Biochemist: The site on this SRCR domain-containing protein from Atherinomorphae is largely loop, with greasy side chains set among exposed backbone groups. How does a nanobody cover the grease without leaving those polar groups buried and unpaired?

The target sequence is: MFLLLIQVQIRLAGAGLPRCSGRVEVYQNSTWGTVCDDNWDLNNANVVCRELGCGTAVTATIGSIFGQGTGQIWLNDVSCSGNEASLTQCQHGGFGTRDCGHCEDAGVVCSGKMYFYF

The starting nanobody is: QVQLQESGGGLVQAGGSLRLSCAASGSISLNAIIGWYRQAPGKQRELLASIFVNNNTNYADSVKDRFTISRDNAKNTVYLQINSLKPEDTAVYYCNSHQFISSRGNEKYWGQGTQVTVSS

Folding the sequences together gives this model.
């Protein structure tokens, strides 16, 4: 029961991130996947930036601007109010893609420092 | 909504070069994030390069040695220099700006693009 409250991991990926920016990827079912940019907006991006300790969102990016991902597209139609603790707690179309390809991967540019992945 | 128009395509021999242009209608702020994409017949559209408002750039691995994206603020234009062209680079090339697209449109607006044809 407590395991249903475990944190869902997200990361920023793409072109070698020197800052808090990149393609949003979600860890689900033991694999990393992407987020479709349908309805992707600044509220969604703010939740991502805050979850990663990267401040607030400057831009919600669409069209795979940080490079196309591969594999599963885990989320679509994400609709955050902006106060959620994590991206996967926002309303969304369910895990697993419907009508997206990887030229439609969502990303963010955050205002703050990346707390480094390493 | 900002309108972007592609130009600079054409027929070129393998090994040749072209400079593609992405021009905005009206006054465009320096806050535009511009991507260059291409789509060959029967293939999915792919991102080639992007340029951000701070002029940072990103490239697909398949083109990073041959393609260069740049911005000329005075002309309100983003360029894609495409060098060492190969027959497999034959495609329609598109540019698009993220910052002016409604996230509620569901369909990204794509222009007619500019055709690049590389002959062997």
């Amino acid at each position: 029961m407590f395991l249903l409250l475990i944190q869902v991991q997200i990361r920023l990926a793409g072109a070698g991130l020197p800052r808090c920016s990149g393609r949003v990827e979600v860890y689900q079912n033991s694999t990393w996947g992407t987020v479709c940019d349908d309805n992707w907006d600044l509220n969604n991006a703010n939740v991502v930036c805050r979850e990663l300790g990267c401040g607030t969102a400057v831009t919600a990016t669409i069209g795979s601007i940080f490079g196309q991902g591969t594999g599963q597209i885990w989320l679509n139609d994400v609709s955050c109010s902006g106060n959620e603790a994590s991206l996967t707690q926002c309303q969304h179309g369910g895990f697993g893609t419907r009508d997206c390809g990887h030229c439609e991967d969502a990303g963010v540019v955050c205002s703050g420092k990346m707390y480094f992945y390493f | 909504q900002v309108q972007l128009q592609e130009s600079g395509g054409g027929l070129v021999q393998a090994g040749g070069s072209l400079r593609l242009s992405c021009a905005a209608s009206g006054s465009i702020s320096l806050n535009a994030i511009i991507g260059w994409y291409r789509q060959a017949p029967g293939k999915q559209r792919e991102l080639l390069a992007s340029i951000f408002v701070n002029n940072n750039t990103n490239y697909a691995d398949s083109v990073k040695d041959r393609f260069t994206i740049s911005r000329d603020n005075a002309k309100n234009t983003v360029y894609l220099q495409i060098n060492s062209l190969k027959p497999e680079d034959t495609a329609v090339y598109y540019c698009n700006s993220h910052q002016f697209i409604s996230s509620r449109g569901n369909e990204k607006y794509w222009g007619q693009g500019t055709q690049v044809t590389v002959s062997s």

Structural biologist: The structures and binding effects here are all calculated, and only experiments could confirm them. Numbering runs sequentially along each chain, with no antibody scheme. At the start, the binder's framework and CDR loops meet mainly the target's stretch from Thr61 to Gln68.

Biochemist: The opening round puts tyrosine in place of the binder's Ser50. What does the serine touch?

Structural biologist: From CDR2, it rests against the target's Ile65 and hydrogen-bonds to that residue's backbone. With tyrosine, predicted binding is reduced. No reliable pose emerges, so I can only infer that the ring is too large for a spot so close to the target's main chain.

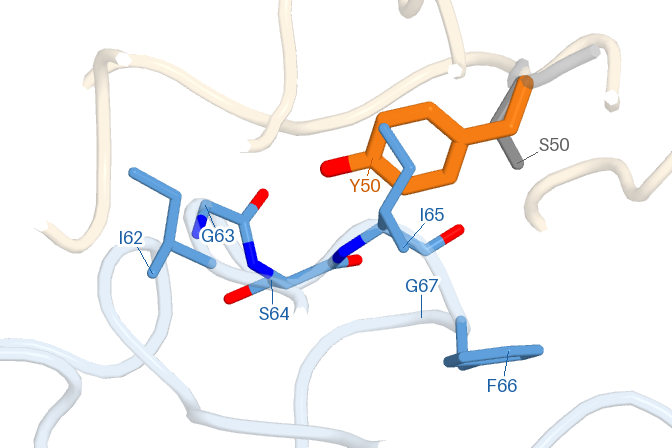
Tyrosine in place of Ser50, overlaid on the earlier pose near target residues Ile62 to Gly67, with the old side chain gray, the new one orange and the target blue. The close-ups each come from a single predicted structure, whose polar contacts are dashed; a bond that most other predictions lack is treated as absent in the text.

Biochemist: What about asparagine in place of Phe52, also in CDR2?

Structural biologist: The phenylalanine lies against the target's Ile65 and Phe66. The variant is a poorer predicted binder, and its placement is uncertain. A small polar amide is probably a weak substitute for a ring covering hydrophobic side chains.

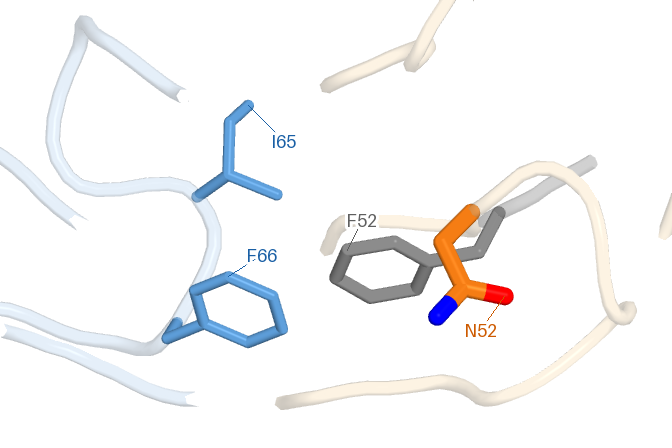
Asparagine in place of Phe52, with the target's Ile65 and Phe66.

Biochemist: Over in CDR3, glutamine in place of Phe100?

Structural biologist: That phenylalanine has no consistent contact with the target. The mutation ranks better and becomes the running best. Glutamine makes no consistent contact at this stage either, so the contacts don't explain the gain.

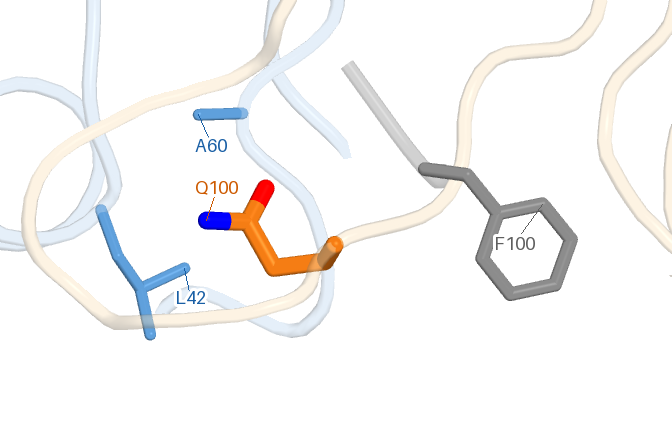
Glutamine in place of Phe100 near the target's Leu42 and Ala60, with the old binder overlaid on the new pose.

Biochemist: The next round pairs glutamine in place of His98 with valine in place of Ser103.

Structural biologist: In the running best, His98 leans on the target's Ile62 and Ile65, while Ser103 just grazes its Leu42. The modelled interaction gets stronger, and both CDR3 mutations are kept. Gln98 sits against Ile62 and hydrogen-bonds to its backbone, and Val103 brushes the target's Asp41 and Asn43. The binder's Lys108 also loses its salt bridges to the target's Asp37, Asp38 and Glu104. A flexible amide may suit that backbone, but neither mutation can be credited alone.

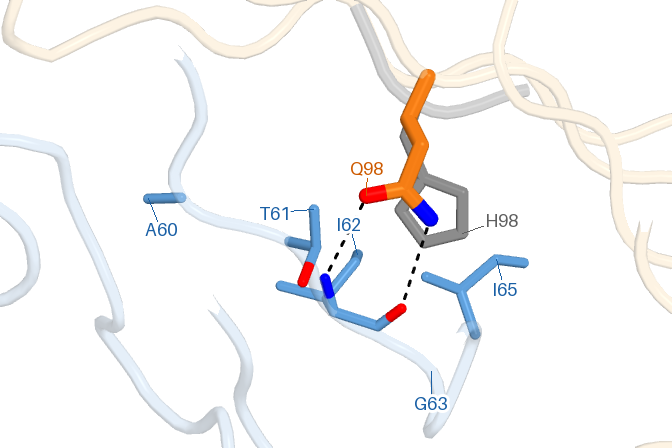
Glutamine in place of His98, with the target's Ala60 to Gly63 and Ile65.

Biochemist: Back to CDR2, with arginine in place of Ser50?

Structural biologist: The serine still has its packing and backbone hydrogen bond at the target's Ile65. Arginine ranks far worse and gives no dependable pose. It differs chemically from tyrosine, but both are much bigger than serine, which suggests a shortage of room.

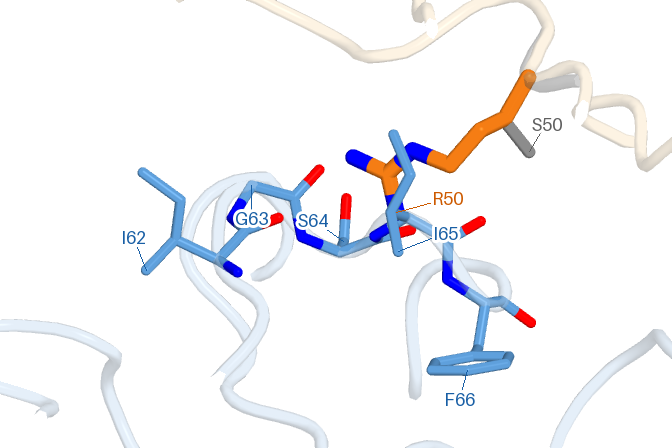
Arginine in place of Ser50, overlaid on the earlier pose beside the target's Ile62 to Phe66.

Biochemist: How does isoleucine fare in place of Asn106?

Structural biologist: This CDR3 asparagine hydrogen-bonds to the backbone of the target's Ala60. Predicted binding is improved, making this the new running best. Isoleucine gives up the bond and nestles against Ala60 and Ile62. Covering that nonpolar surface is plausibly worth more than a hydrogen bond that water could also supply.

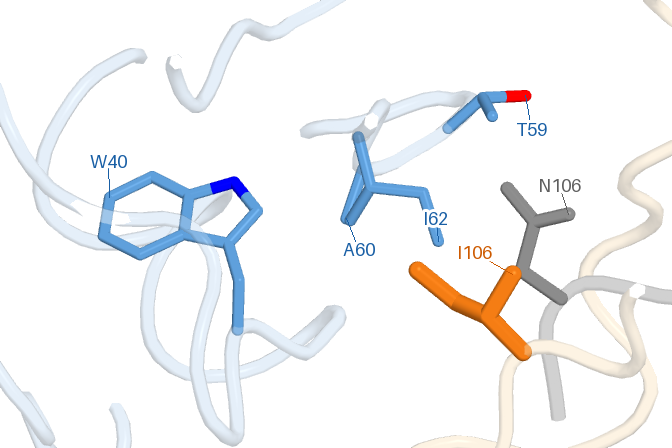
Isoleucine in place of Asn106, with the target's Trp40, Thr59, Ala60 and Ile62.

Biochemist: And asparagine in place of Lys108, further along CDR3?

Structural biologist: By now the lysine lies against the target's Ile62. The modelled interaction gets weaker, so lysine stays. Asparagine still touches Ile62, but the binder's framework Tyr37 stops packing against the target's Gly63. Lysine's long hydrocarbon stem may support the local fit better than a short amide.

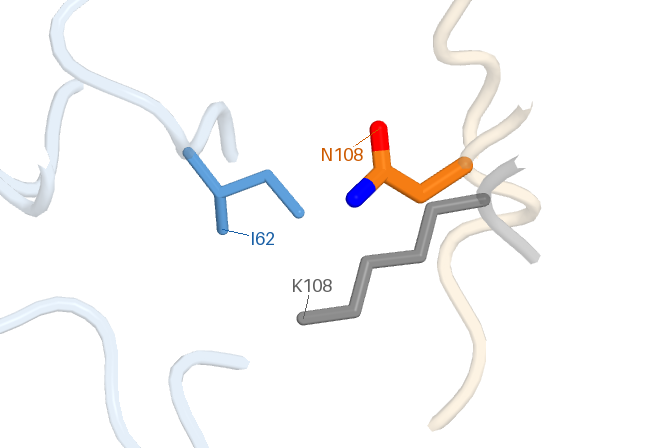
Asparagine in place of Lys108, with the target's Ile62.

Biochemist: What happens with serine in place of Gly35, in CDR1?

Structural biologist: The glycine makes only glancing contact with the target's Ile65. This variant is a far poorer predicted binder. Serine's own contact is just as faint, but its neighbors shift. The binder's Ile33 moves from Ile65 to the target's Thr61, its Phe52 picks up the target's Val109, and its Tyr37 loses both packing and hydrogen bonding at Gly63. Even a small side chain here seems to keep the target loop from settling in.

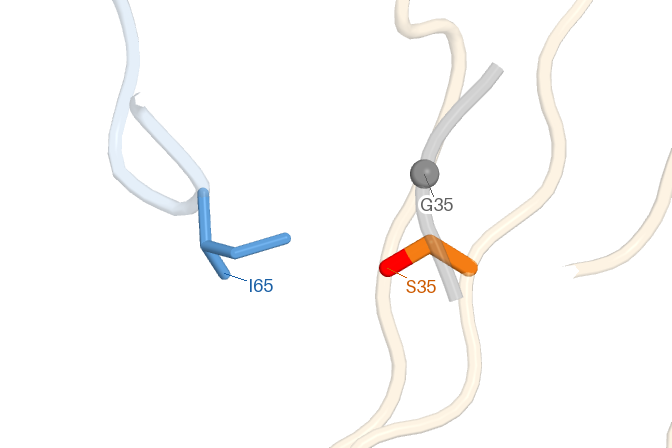
Serine in place of Gly35, with the target's Ile65.

Biochemist: Then comes leucine in place of Phe52.

Structural biologist: Against the ring, which covers the target's Ile65 and Phe66, predicted binding is essentially unchanged. The running best keeps phenylalanine. Leucine holds on to Phe66 but loses Ile65. Taken with the asparagine result, this suggests that hydrophobic bulk matters more here than aromaticity.

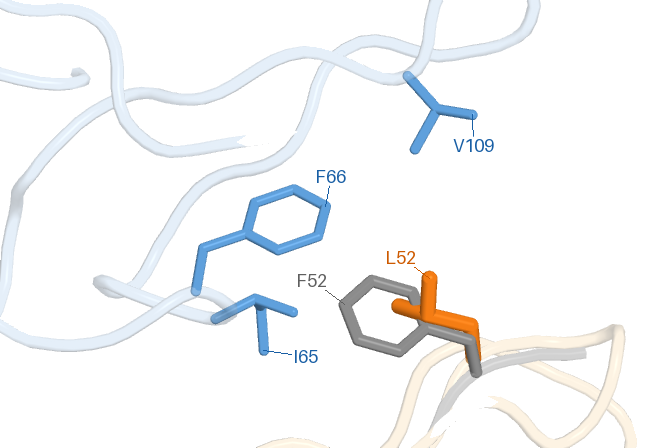
Leucine in place of Phe52, with the target's Ile65, Phe66 and Val109.

Biochemist: What does aspartate do in place of Asn56?

Structural biologist: That CDR2 asparagine has no lasting contact with the target. The variant ranks about level and isn't carried forward. Aspartate does form a salt bridge with the target's Arg19, but a charge pair at the rim may barely repay the cost of displacing water.

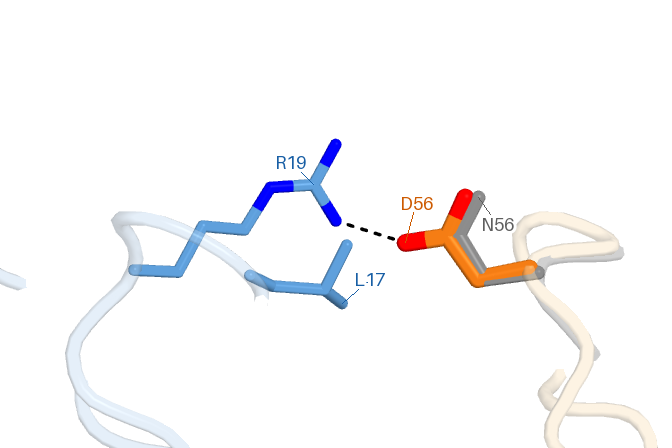
Aspartate in place of Asn56, with the target's Leu17 and Arg19.

Biochemist: Now threonine in place of Gln100. Is the glutamine touching anything at this point?

Structural biologist: In the running best it rests on the target's Leu42 and hydrogen-bonds to the backbone of its Ala60. The modelled interaction stays about the same, and glutamine remains. Threonine preserves those contacts and adds packing on the target's Thr59. Either neutral polar side chain appears able to do the job.

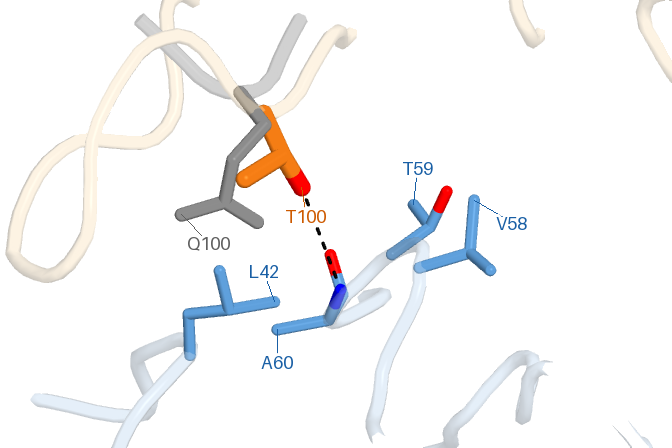
Threonine in place of Gln100, with the target's Leu42, Val58, Thr59 and Ala60.

Biochemist: How about tyrosine in place of Gln98?

Structural biologist: Gln98 lies against the target's Ile62 and bonds to its backbone. Predicted binding is sharply reduced, with no trustworthy pose. A large, rigid ring probably cannot fit there while placing its hydroxyl where the amide was.

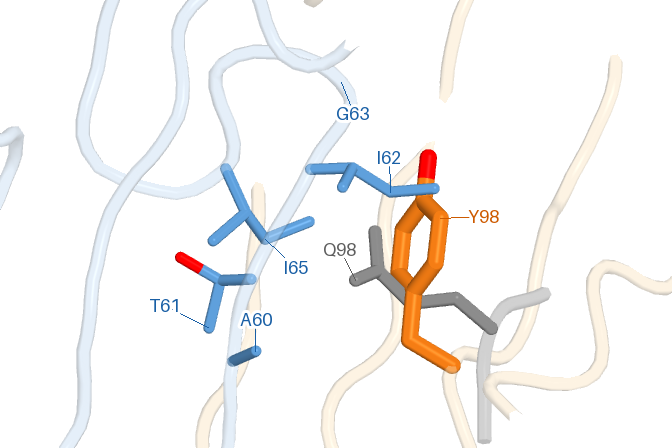
Tyrosine in place of Gln98, with the target's Ala60 to Gly63 and Ile65.

Biochemist: And arginine in place of Gln98?

Structural biologist: The same packing and hydrogen bond at Ile62 are at stake. Arginine ranks far worse, and the complex cannot be placed with confidence. Although it can donate hydrogen bonds, it is longer and charged, which may be hard to accommodate beside an isoleucine.

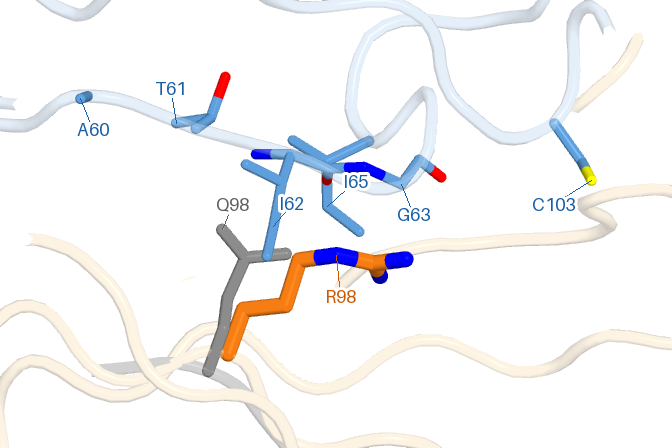
Arginine in place of Gln98, overlaid on the earlier pose near the target's Ala60 to Gly63, Ile65 and Cys103.

Biochemist: In CDR1, what about methionine in place of Ile33?

Structural biologist: The isoleucine presses on the target's Ile65. Methionine makes a poorer predicted binder. It contacts the target's Thr59 and Thr61 instead, so the compact, branched side chain seems better shaped to stay on Ile65.

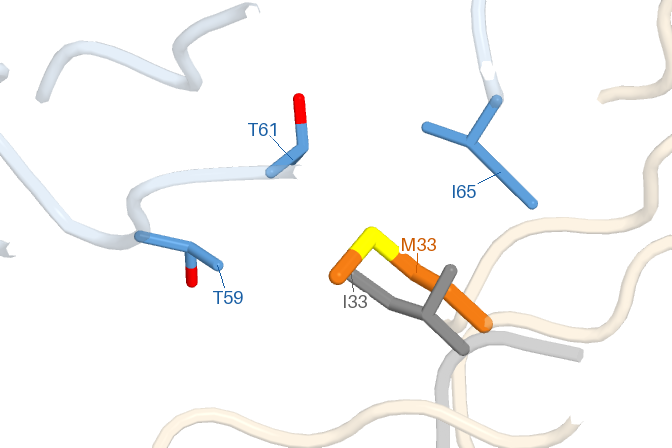
Methionine in place of Ile33, with the target's Thr59, Thr61 and Ile65.

Biochemist: Another round combines tyrosine in place of Phe52 with glutamate in place of Gln100.

Structural biologist: Phe52 covers the target's Ile65 and Phe66, while Gln100 meets its Leu42 and the Ala60 backbone. The modelled interaction gets much weaker, and no convincing pose remains. The added hydroxyl might intrude on a hydrophobic patch, or glutamate might fail because it cannot donate a hydrogen bond to the backbone. With both changed together, I can't assign the loss.

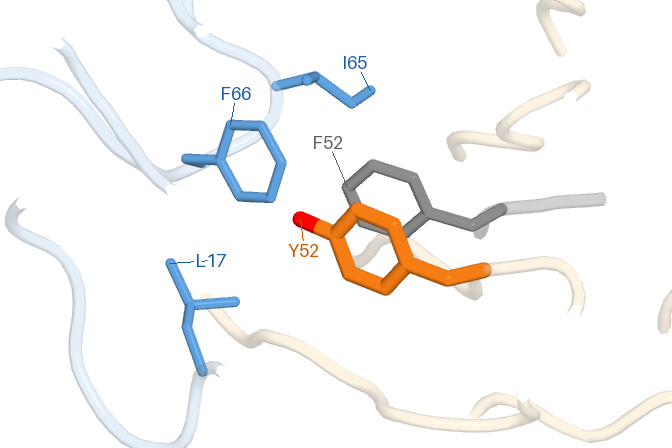
Tyrosine in place of Phe52, with the target's Leu17, Ile65 and Phe66.

Biochemist: And leucine in place of Gln98?

Structural biologist: Again the starting point is glutamine's packing and backbone bond at the target's Ile62. Predicted binding is greatly reduced, and the pose is unresolved. Leucine is similar in size but cannot hydrogen-bond through its side chain. Alongside tyrosine and arginine, that points to a need for both modest size and neutral polarity.

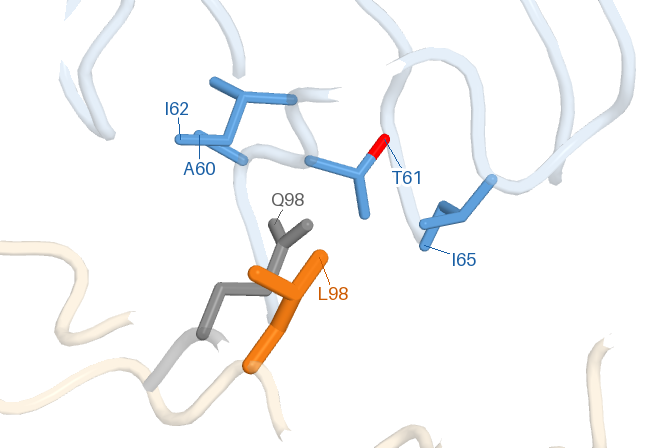
Leucine in place of Gln98, with the target's Ala60, Thr61, Ile62 and Ile65.

Biochemist: Which design comes out best overall?

Structural biologist: The one carrying Gln98, Gln100, Val103 and Ile106, all in CDR3. It ranks far better than the start, though its predicted interface is only moderately confident.

Its sequence is: QVQLQESGGGLVQAGGSLRLSCAASGSISLNAIIGWYRQAPGKQRELLASIFVNNNTNYADSVKDRFTISRDNAKNTVYLQINSLKPEDTAVYYCNSQQQISVRGIEKYWGQGTQVTVSS

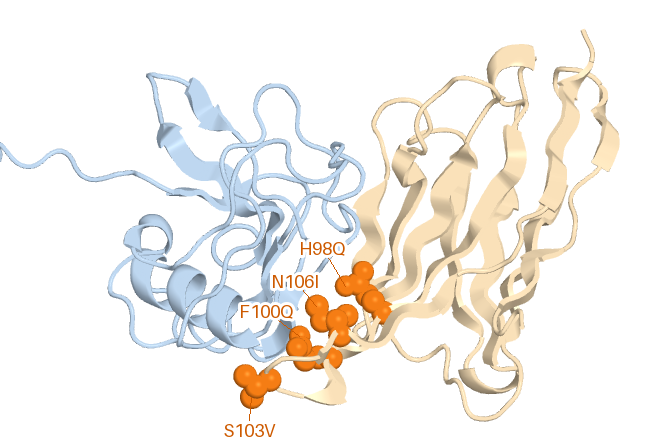
The whole final complex, with the target pale blue, the binder pale orange and the side chains that differ from the start as orange spheres.

Biochemist: So what does this target want from a binder?

Structural biologist: The predictions favor nonpolar cover for its Ile62, Ile65 and Phe66, with neutral hydrogen-bonding partners for the nearby backbone. Around Ile65, that means a branched Ile33, a small Ser50, no side chain at Gly35, and phenylalanine or leucine at binder position 52. The binder's Tyr37, Leu47 and Asn58 also bond to this loop, at Gly63, Gln68 and Ile65 respectively, though none is varied here.

In CDR3, they favor glutamine at 98 for the Ile62 backbone, glutamine or threonine at 100 for the Ala60 backbone, and Ile106 and Lys108 against Ile62. At the edge, the binder's Val103 packs and pairs backbones with the target's Leu42, and its Arg104 forms a salt bridge with Asp41, but neither is tested alone.

The changes to avoid are bulk at binder positions 35 and 50, a small polar residue at 52, methionine at 33, asparagine at 108, and large, charged or purely greasy replacements at 98. Across these rounds, predicted binding seems to depend more on a close fit to the target loop than on salt bridges.